User: The target is the outer membrane lipoprotein-sorting protein from Roseimicrobium.

Target sequence: MNPFAAASSRVTAFACVAATLLASPFSVGAGEEYHGDFVAGALKYSRDLAAQHHLVAHVSITTPEGKALKFQYDQYPEVERIKVDDELAFAKKRGGKWIMSNDWGKTGKNLDAEEALDYDTLASFVHAPLNSVTEVRDASQGGTFMRLLNHSHEDGRERFVFEKSREQPKSDHVYPCFLFERYKNSEIAQPLLSGFKGPLYTGDRILMVSISYEYRVAQAGRSRVRLVEASREMTAPLSLIASR

Starting minibinder: MSVKEFLEERLSVDKERARKLAEFRSERSGTVYEVYVIPLPPYYDLQEFLIVLVRVDPEGNIEGVARFAESEEEAERAIERYERMARELAERA

Predicted starting complex, target first:
């Protein structure tokens, strides 16, 4: 598989979400157009697999000031890792602190408390979509629900795009979108969260975030089984020599 | 400080794992460009590498860029790229 093809597919899926704000007419059938329980189940399944195996996330963040940040997040049951600019790695063992480490936290340099908090914050952006509270529309709650924007079959994968939106969505708002995927021949009970695009909130800030997720079975030895293939965007190498 | 000591300090790696693959010297300036590979300790089934391009000026100042590779194939491509960059930089320096 071409890594750029997978990355392009993720971008295309999110672009389709942005371009296709028109919903298909909902049928009258009870529960068919309300997907909160389905999405909640798929998110729980995704969280459970991520906790047992190797989660990989590729994150792109844009701040309100226009600053951009990209990083890769890795999680095994016993350790988290963030790679910034493909040059520096930071790791946190379960129960430990973030340190600069290229060996998964076994050795490295301590960070001060402010730097460590920044990496906790970056890790939280990966987990926020996985921990999203979904709401099933009913007479007592109203307002917010998971709306299916697209259901398709592409490249041997079943794909679902959901928007966490309102019953009457506003055209001038950007609502968070979730991409779920399941391989055609998979026996898994639920599709897995493979993409997220939209605003995330931290304190009084709104950040625009784009995330792709991959779940890899963690096994000792040489082989691994992938549940969903990751797409990776190859970054250009940094310039060797800065002009100064 | 040696280049390997620089790598150990800057990248928090074991300098004994660093292997110099190539060196290109500017005839004009005396600046030296070196390419290193640093295999990292394996973790589960993951064998990663750091590929490093280092610039040593005539005064002995050391600068570098690095990138991760998650496979031998990825490492080979990064090495070839960095060797080409080092050669070109030395020719222009």

Advisor: All structures and binding outcomes discussed here come from computational prediction rather than measurement.

User: The first candidate is Y43W. Binder Y43 sits in a loop, lying against target Y76, V79 and W104 and hydrogen bonding to E78. What does tryptophan do?

Advisor: Predicted binding is greatly reduced, and the binder can no longer be placed reliably. Tyrosine offers both a ring for nonpolar contact and a hydroxyl suited to E78. Tryptophan is bulkier and lacks that hydroxyl, so it probably fits poorly. The starting design remains the template for further mutations.

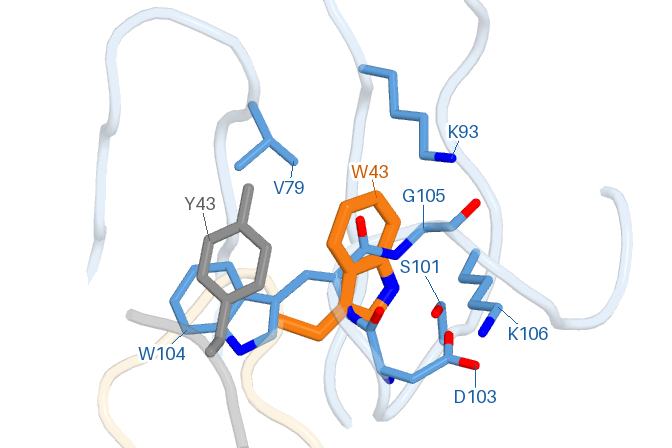
Y43W overlaid on the starting pose, with the old side chain gray, the new one orange and target residues, including V79, D103 and W104, blue. These views use one predicted model apiece and draw its polar contacts as dashes; the description keeps to bonds found in a majority of the models.

User: What about E63R? Binder E63, on the fourth strand, only grazes target L240.

Advisor: Predicted affinity is higher, and this becomes the template. The binder settles into a different position, although R63 finds no lasting partner. Reversing the charge may favor that placement, but no direct contact explains the gain.

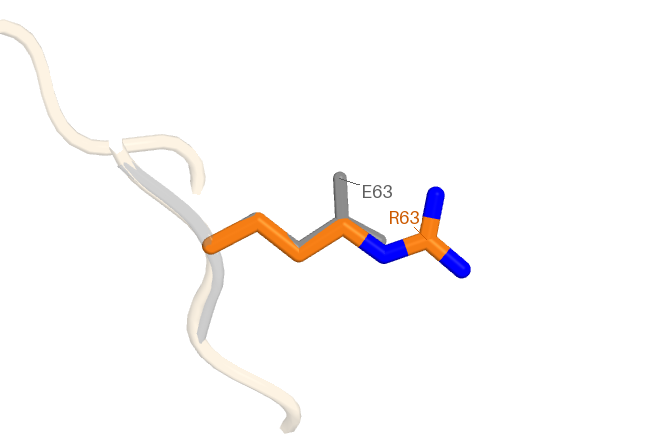
E63R with the earlier binder overlaid on the new pose, and no target residue near enough to show.

User: Next is Q47E, at a binder loop residue with no consistent target contact.

Advisor: The predicted effect is negative, so Q47 stays. E47 has no regular partner either. Elsewhere, binder L46 gains contact with target Y76, while binder F68 loses target L88. An extra negative charge near the binder's D45 and E48 might disturb the loop.

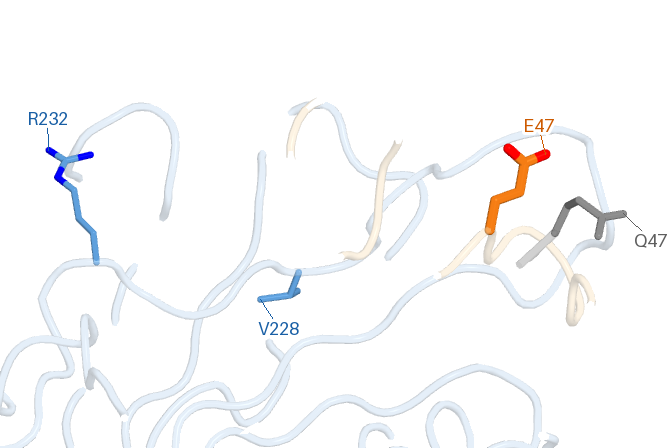
Q47E shown with target V228 and R232.

User: Binder V37, on the second strand, also has no regular partner on the target. How does V37A fare?

Advisor: It is expected to reduce affinity and is dropped. A37 likewise stays out of contact, so the cause may be internal: branched valine suits a strand and fills more space than alanine.

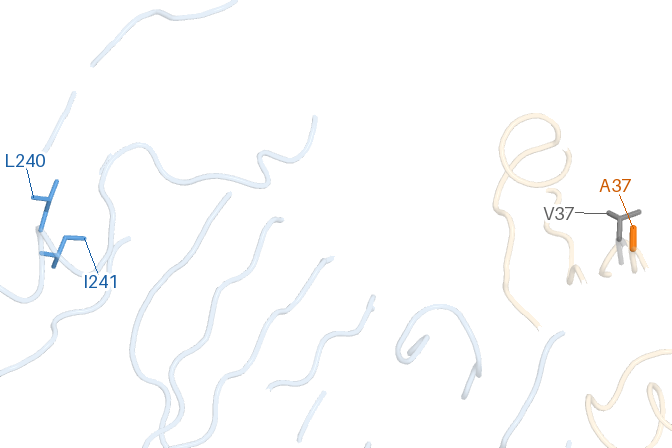
V37A shown with target L240 and I241.

User: Consider Y43W/L50M/R67M. Binder Y43 has the contacts described earlier, L50 brushes target E87 and N102, and R67 forms a salt bridge with target D86.

Advisor: The combination is predicted to destabilize the complex severely, leaving no dependable placement, and the template is kept. Methionine cannot reproduce R67's salt bridge, but Y43W alone was already highly damaging, so neither methionine can be judged separately.

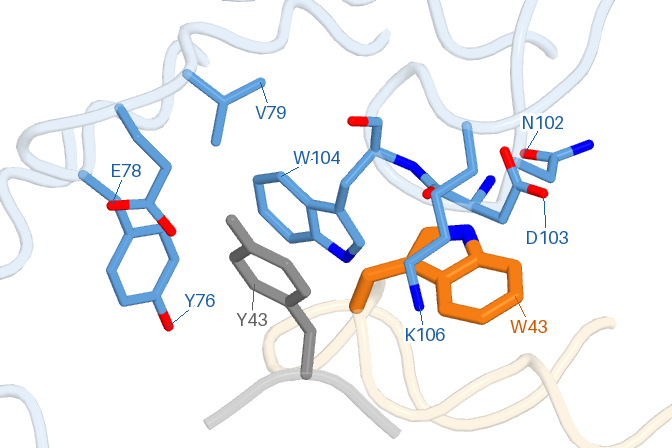
Y43W from this candidate, overlaid on the template's pose near target Y76, E78, V79 and W104.

User: And E83L? Binder E83 lies on the second helix, without a persistent target contact.

Advisor: Predicted binding is essentially unchanged, so E83 is retained. The binder moves, but leucine does not engage the target either. A nonpolar side chain presumably adds little without a surface to cover.

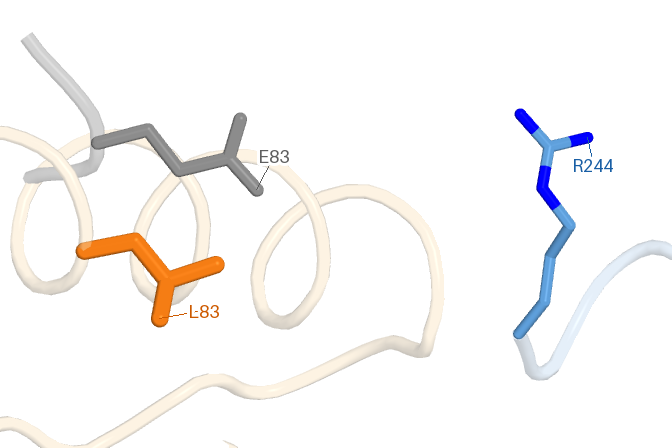
E83L shown with target R244.

User: What happens with R19A? Binder R19, on the first strand, has no stable interaction with the target.

Advisor: Predicted affinity is lower, and the template keeps R19. The binder is repositioned, with A19 also unengaged. The contacts do not account for the loss, though arginine might support the fold or the overall charge balance.

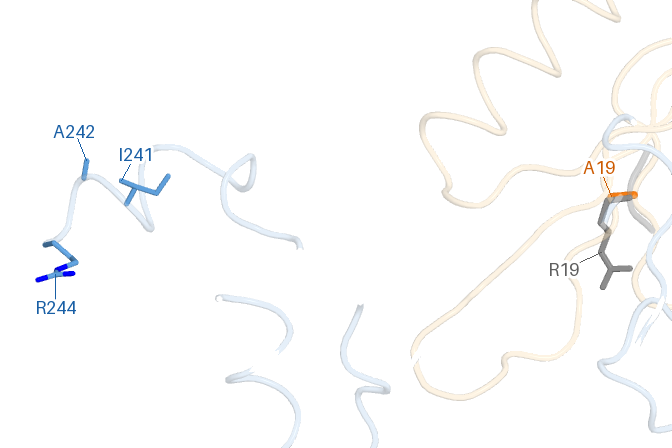
R19A shown with target I241, A242 and R244.

User: Binder L40 is a loop residue resting against target N102. What does L40P do?

Advisor: The predicted effect is strongly negative, with no trustworthy arrangement of the complex, so L40 stays. Proline removes leucine's reach and restricts the backbone just ahead of the binder's P41 and P42. That could distort the loop that presents Y43.

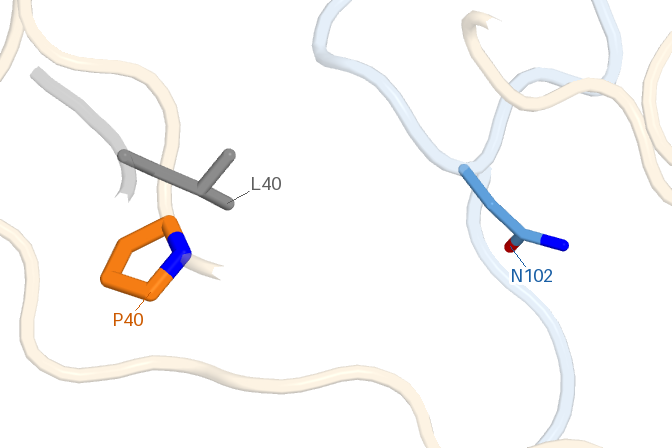
L40P shown with target N102.

User: In the same binder loop, D45 lies against target R224. How about D45A?

Advisor: Predicted binding is sharply reduced, the binder's position becomes uncertain, and the mutation is discarded. Aspartate complements arginine's charge, and the pair formed a salt bridge in the starting design. Its short carboxylate side chain may also help shape the loop. Alanine could fill neither role.

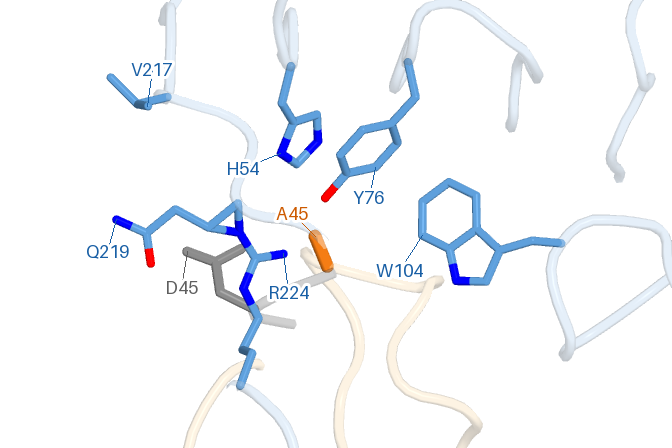
D45A overlaid on the template's pose near target H54, Y76, W104 and R224.

User: Now take R19M/Y44I/D45S. Binder R19 has no regular partner. Y44 touches target Y76, E78, A218 and Q219, with a hydrogen bond to E78, and D45 meets R224.

Advisor: These are expected to reduce affinity greatly and are not carried forward. No convincing complex emerges. Isoleucine's side chain cannot hydrogen bond to E78, and serine lacks aspartate's charge. The result agrees with D45A, but any of the three could contribute.

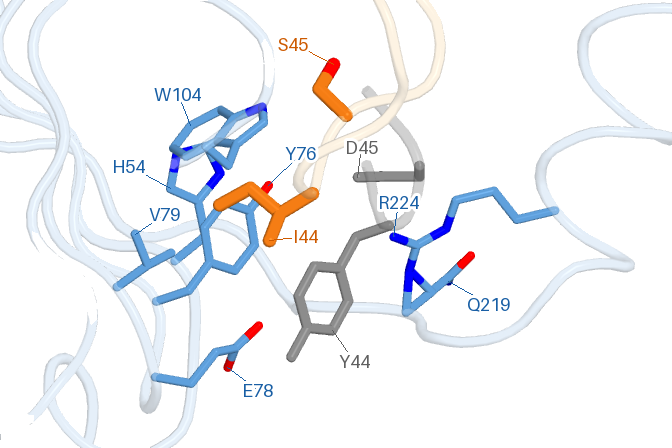
Y44I and D45S overlaid on the template's pose near target Y76, E78, Q219 and R224.

User: What about L40I/D45Q/E76Q? Binder L40 contacts target N102 and D45 contacts R224, while binder E76, on the second helix, has no lasting contact.

Advisor: Predicted affinity is far lower, with the binding arrangement unresolved, so the template stands. Neutral replacements for D45 have all fared badly, which suggests its carboxylate matters. Still, isoleucine's different branching at position 40, or E76Q, could share the blame.

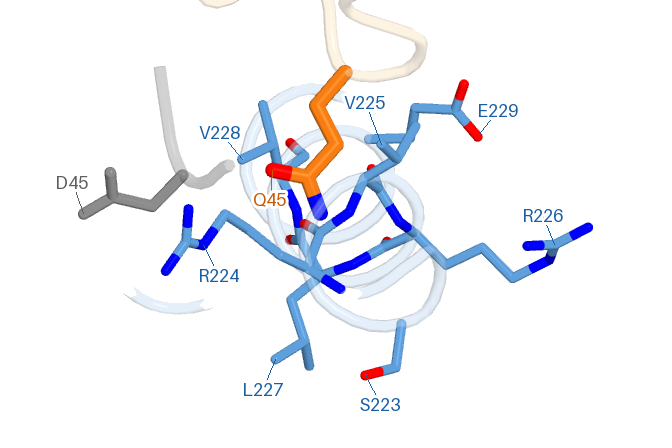
D45Q overlaid on the template's pose near target S223, R224 and V225.

User: Binder E9, on the first helix, holds target K109 through a backbone hydrogen bond and a salt bridge. What follows from E9M?

Advisor: The predicted effect is about neutral, and E9 is kept. Methionine preserves the backbone hydrogen bond and gives up the salt bridge. That charge pair apparently contributes little, as is common when ion pairs are exposed to water.

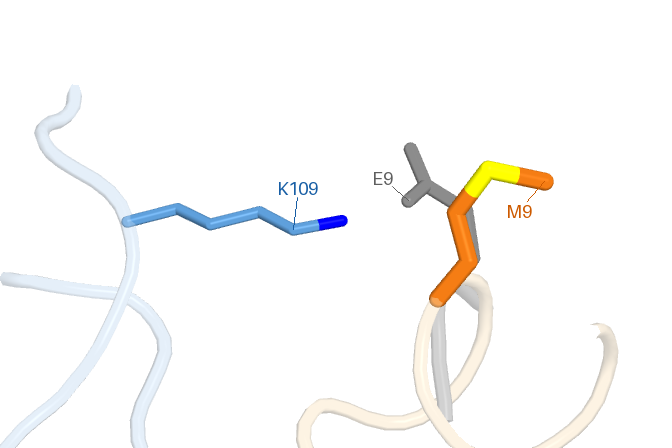
E9M shown with target K109.

User: Next comes S12A/Y44R/R55E. Binder S12, in a loop, skims target M100, N102, G108 and K109. Y44 hydrogen bonds to E78 and touches Y76, A218 and Q219. R55, on the third strand, has no consistent partner.

Advisor: Predicted binding is improved, and all three enter the template. In the adjusted pose, A12 sits against target M100 and K109. R44 keeps contact with Y76 and forms a salt bridge with E78, while E55 remains unengaged. Binder L46 also reaches Y76. Alanine plausibly suits the nonpolar M100, and arginine can lie along a ring while pairing with an acid, but no single mutation can be credited.

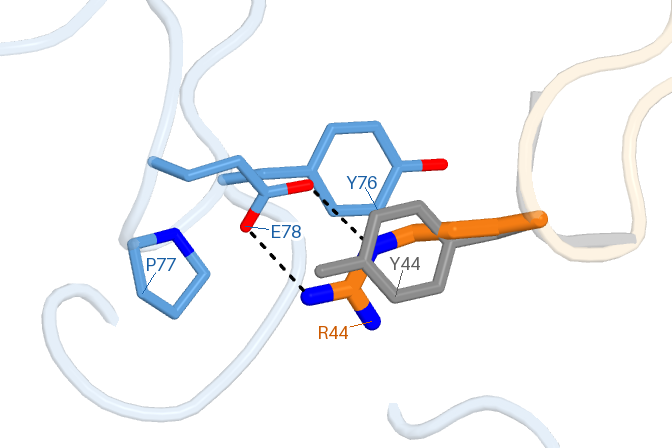
Y44R near target Y76, P77 and E78, with the earlier binder overlaid on the new pose.

User: How does G64S fare? Binder G64, on the fourth strand, makes only faint contact with target L240 and I241.

Advisor: It is predicted to stabilize the complex and becomes the template. The binder realigns so that S64 lightly touches target F4 and E87. Binder R10 gains a salt bridge with E87, and binder A66 settles against that same residue. Serine is less flexible than glycine and may steady the strand, so the benefit probably comes through these other contacts.

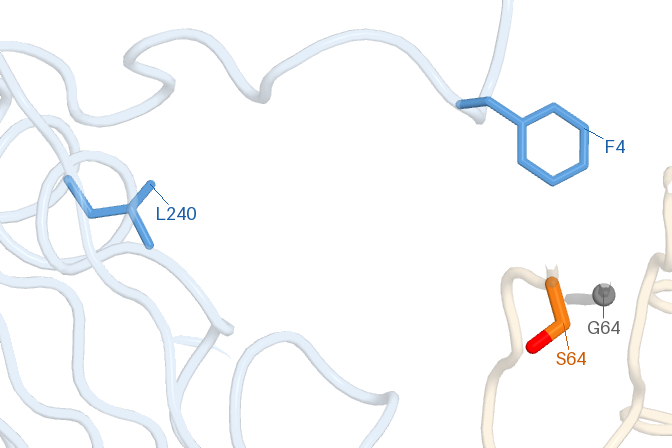
G64S shown with target F4 and L240.

User: Binder R92, near the end of the second helix, has no sustained target contact. What about R92E?

Advisor: Predicted affinity is about the same, so R92 stays. E92 finds no partner, the binder moves, and binder E70 loses its hydrogen bond to target Q72. Neither the charge reversal nor that bond seems decisive.

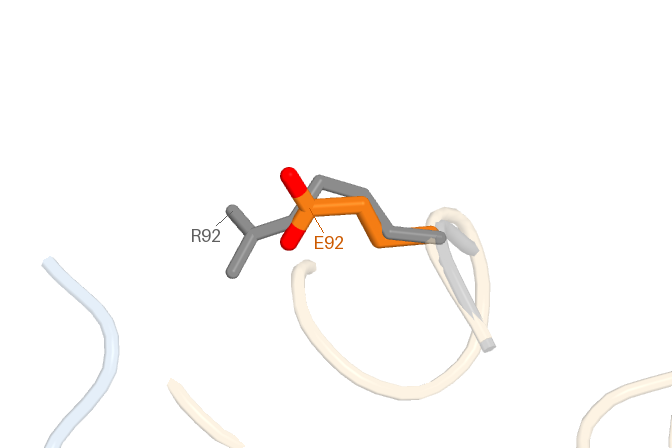
R92E with the earlier binder overlaid on the new pose, and no target residue within drawing range.

User: And A66S? Binder A66, on the fourth strand, lies against target E87.

Advisor: Predicted binding is reduced, and A66 is retained. With the binder displaced, S66 only brushes target D86 and E87, and binder V13 loses contact with target N102. A methyl group may fit this spot better than a hydroxyl, which costs more to pull out of water.

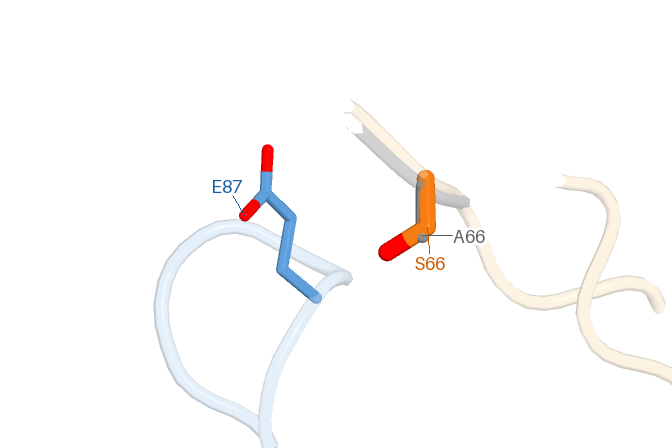
A66S shown with target E87.

User: What does E76D do? Binder E76 makes no regular contact from its place on the second helix.

Advisor: Predicted binding is effectively unchanged, and the template keeps E76. Aspartate preserves the charge and also stays clear of the target, so the shorter side chain probably matters little.

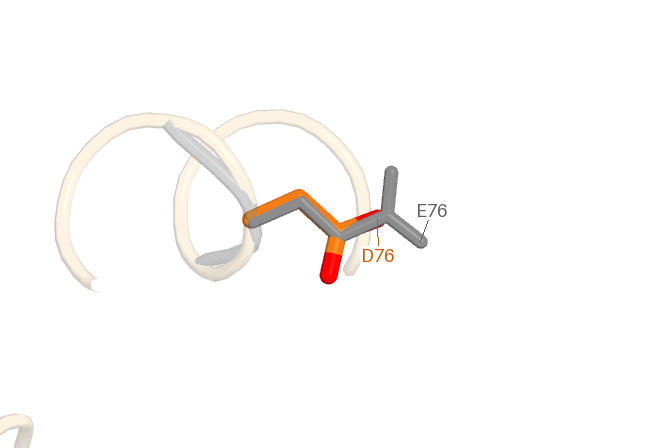
E76D with the earlier binder overlaid on the new pose, and no target residue close enough to appear.

User: Which design comes out best overall, and what does this target want from a binder?

Advisor: The best carries S12A/Y44R/R55E/E63R/G64S. Its predicted binding is greatly improved over the start, and its interface is modelled with confidence.

Final sequence: MSVKEFLEERLAVDKERARKLAEFRSERSGTVYEVYVIPLPPYRDLQEFLIVLVEVDPEGNIRSVARFAESEEEAERAIERYERMARELAERA

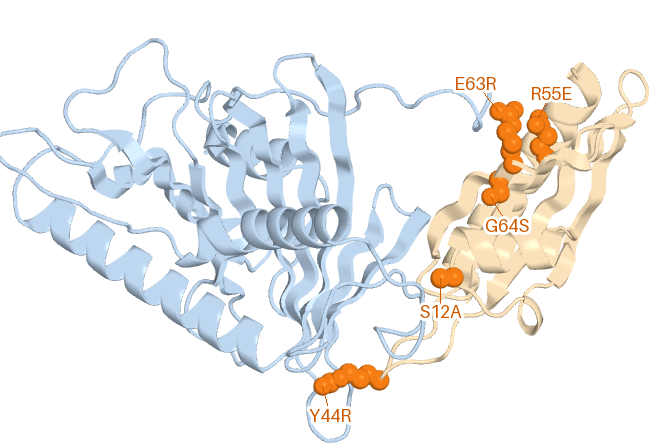
The whole final complex, with the target pale blue, the binder pale orange and side chains that differ from the start as orange spheres.

The predictions favor preserving the binder loop from L40 to E48. Position 43 suits tyrosine, which meets target Y76, V79 and W104 and hydrogen bonds to E78. Position 44 accommodates arginine, which lies on Y76 and pairs with E78. Leucines at 40 and 46 cover target N102 and W104, and binder E48 pairs with target R81 and K83. Aspartate is favored at 45, although its R224 contact is absent from the final model, so its role may be partly structural.

Along the fourth strand, the predictions favor serine over glycine at 64 and alanine over serine at 66. Binder R67 pairs with target D86, F68 covers K83 and D86 through A89 with a backbone hydrogen bond to D86, and E70 pairs with K83 and R216. Target P3 and F4 are cradled by binder E55, R63, V65, M85 and L89. Near the binder's first helix, the backbone at 9 and 11 bonds to target K109 and N102, R10 pairs with E87, and the small A12 rests on M100. Several of these contacts, including those of E48 and F68, were never tested by mutation.

The predictions argue most strongly against tryptophan at 43, proline at 40 and neutral residues at 45. They also disfavor glutamate at 47 and alanine at 19 or 37, despite the lack of direct contacts there. The changes tried at binder positions 9, 76, 83 and 92, taken singly, make little predicted difference.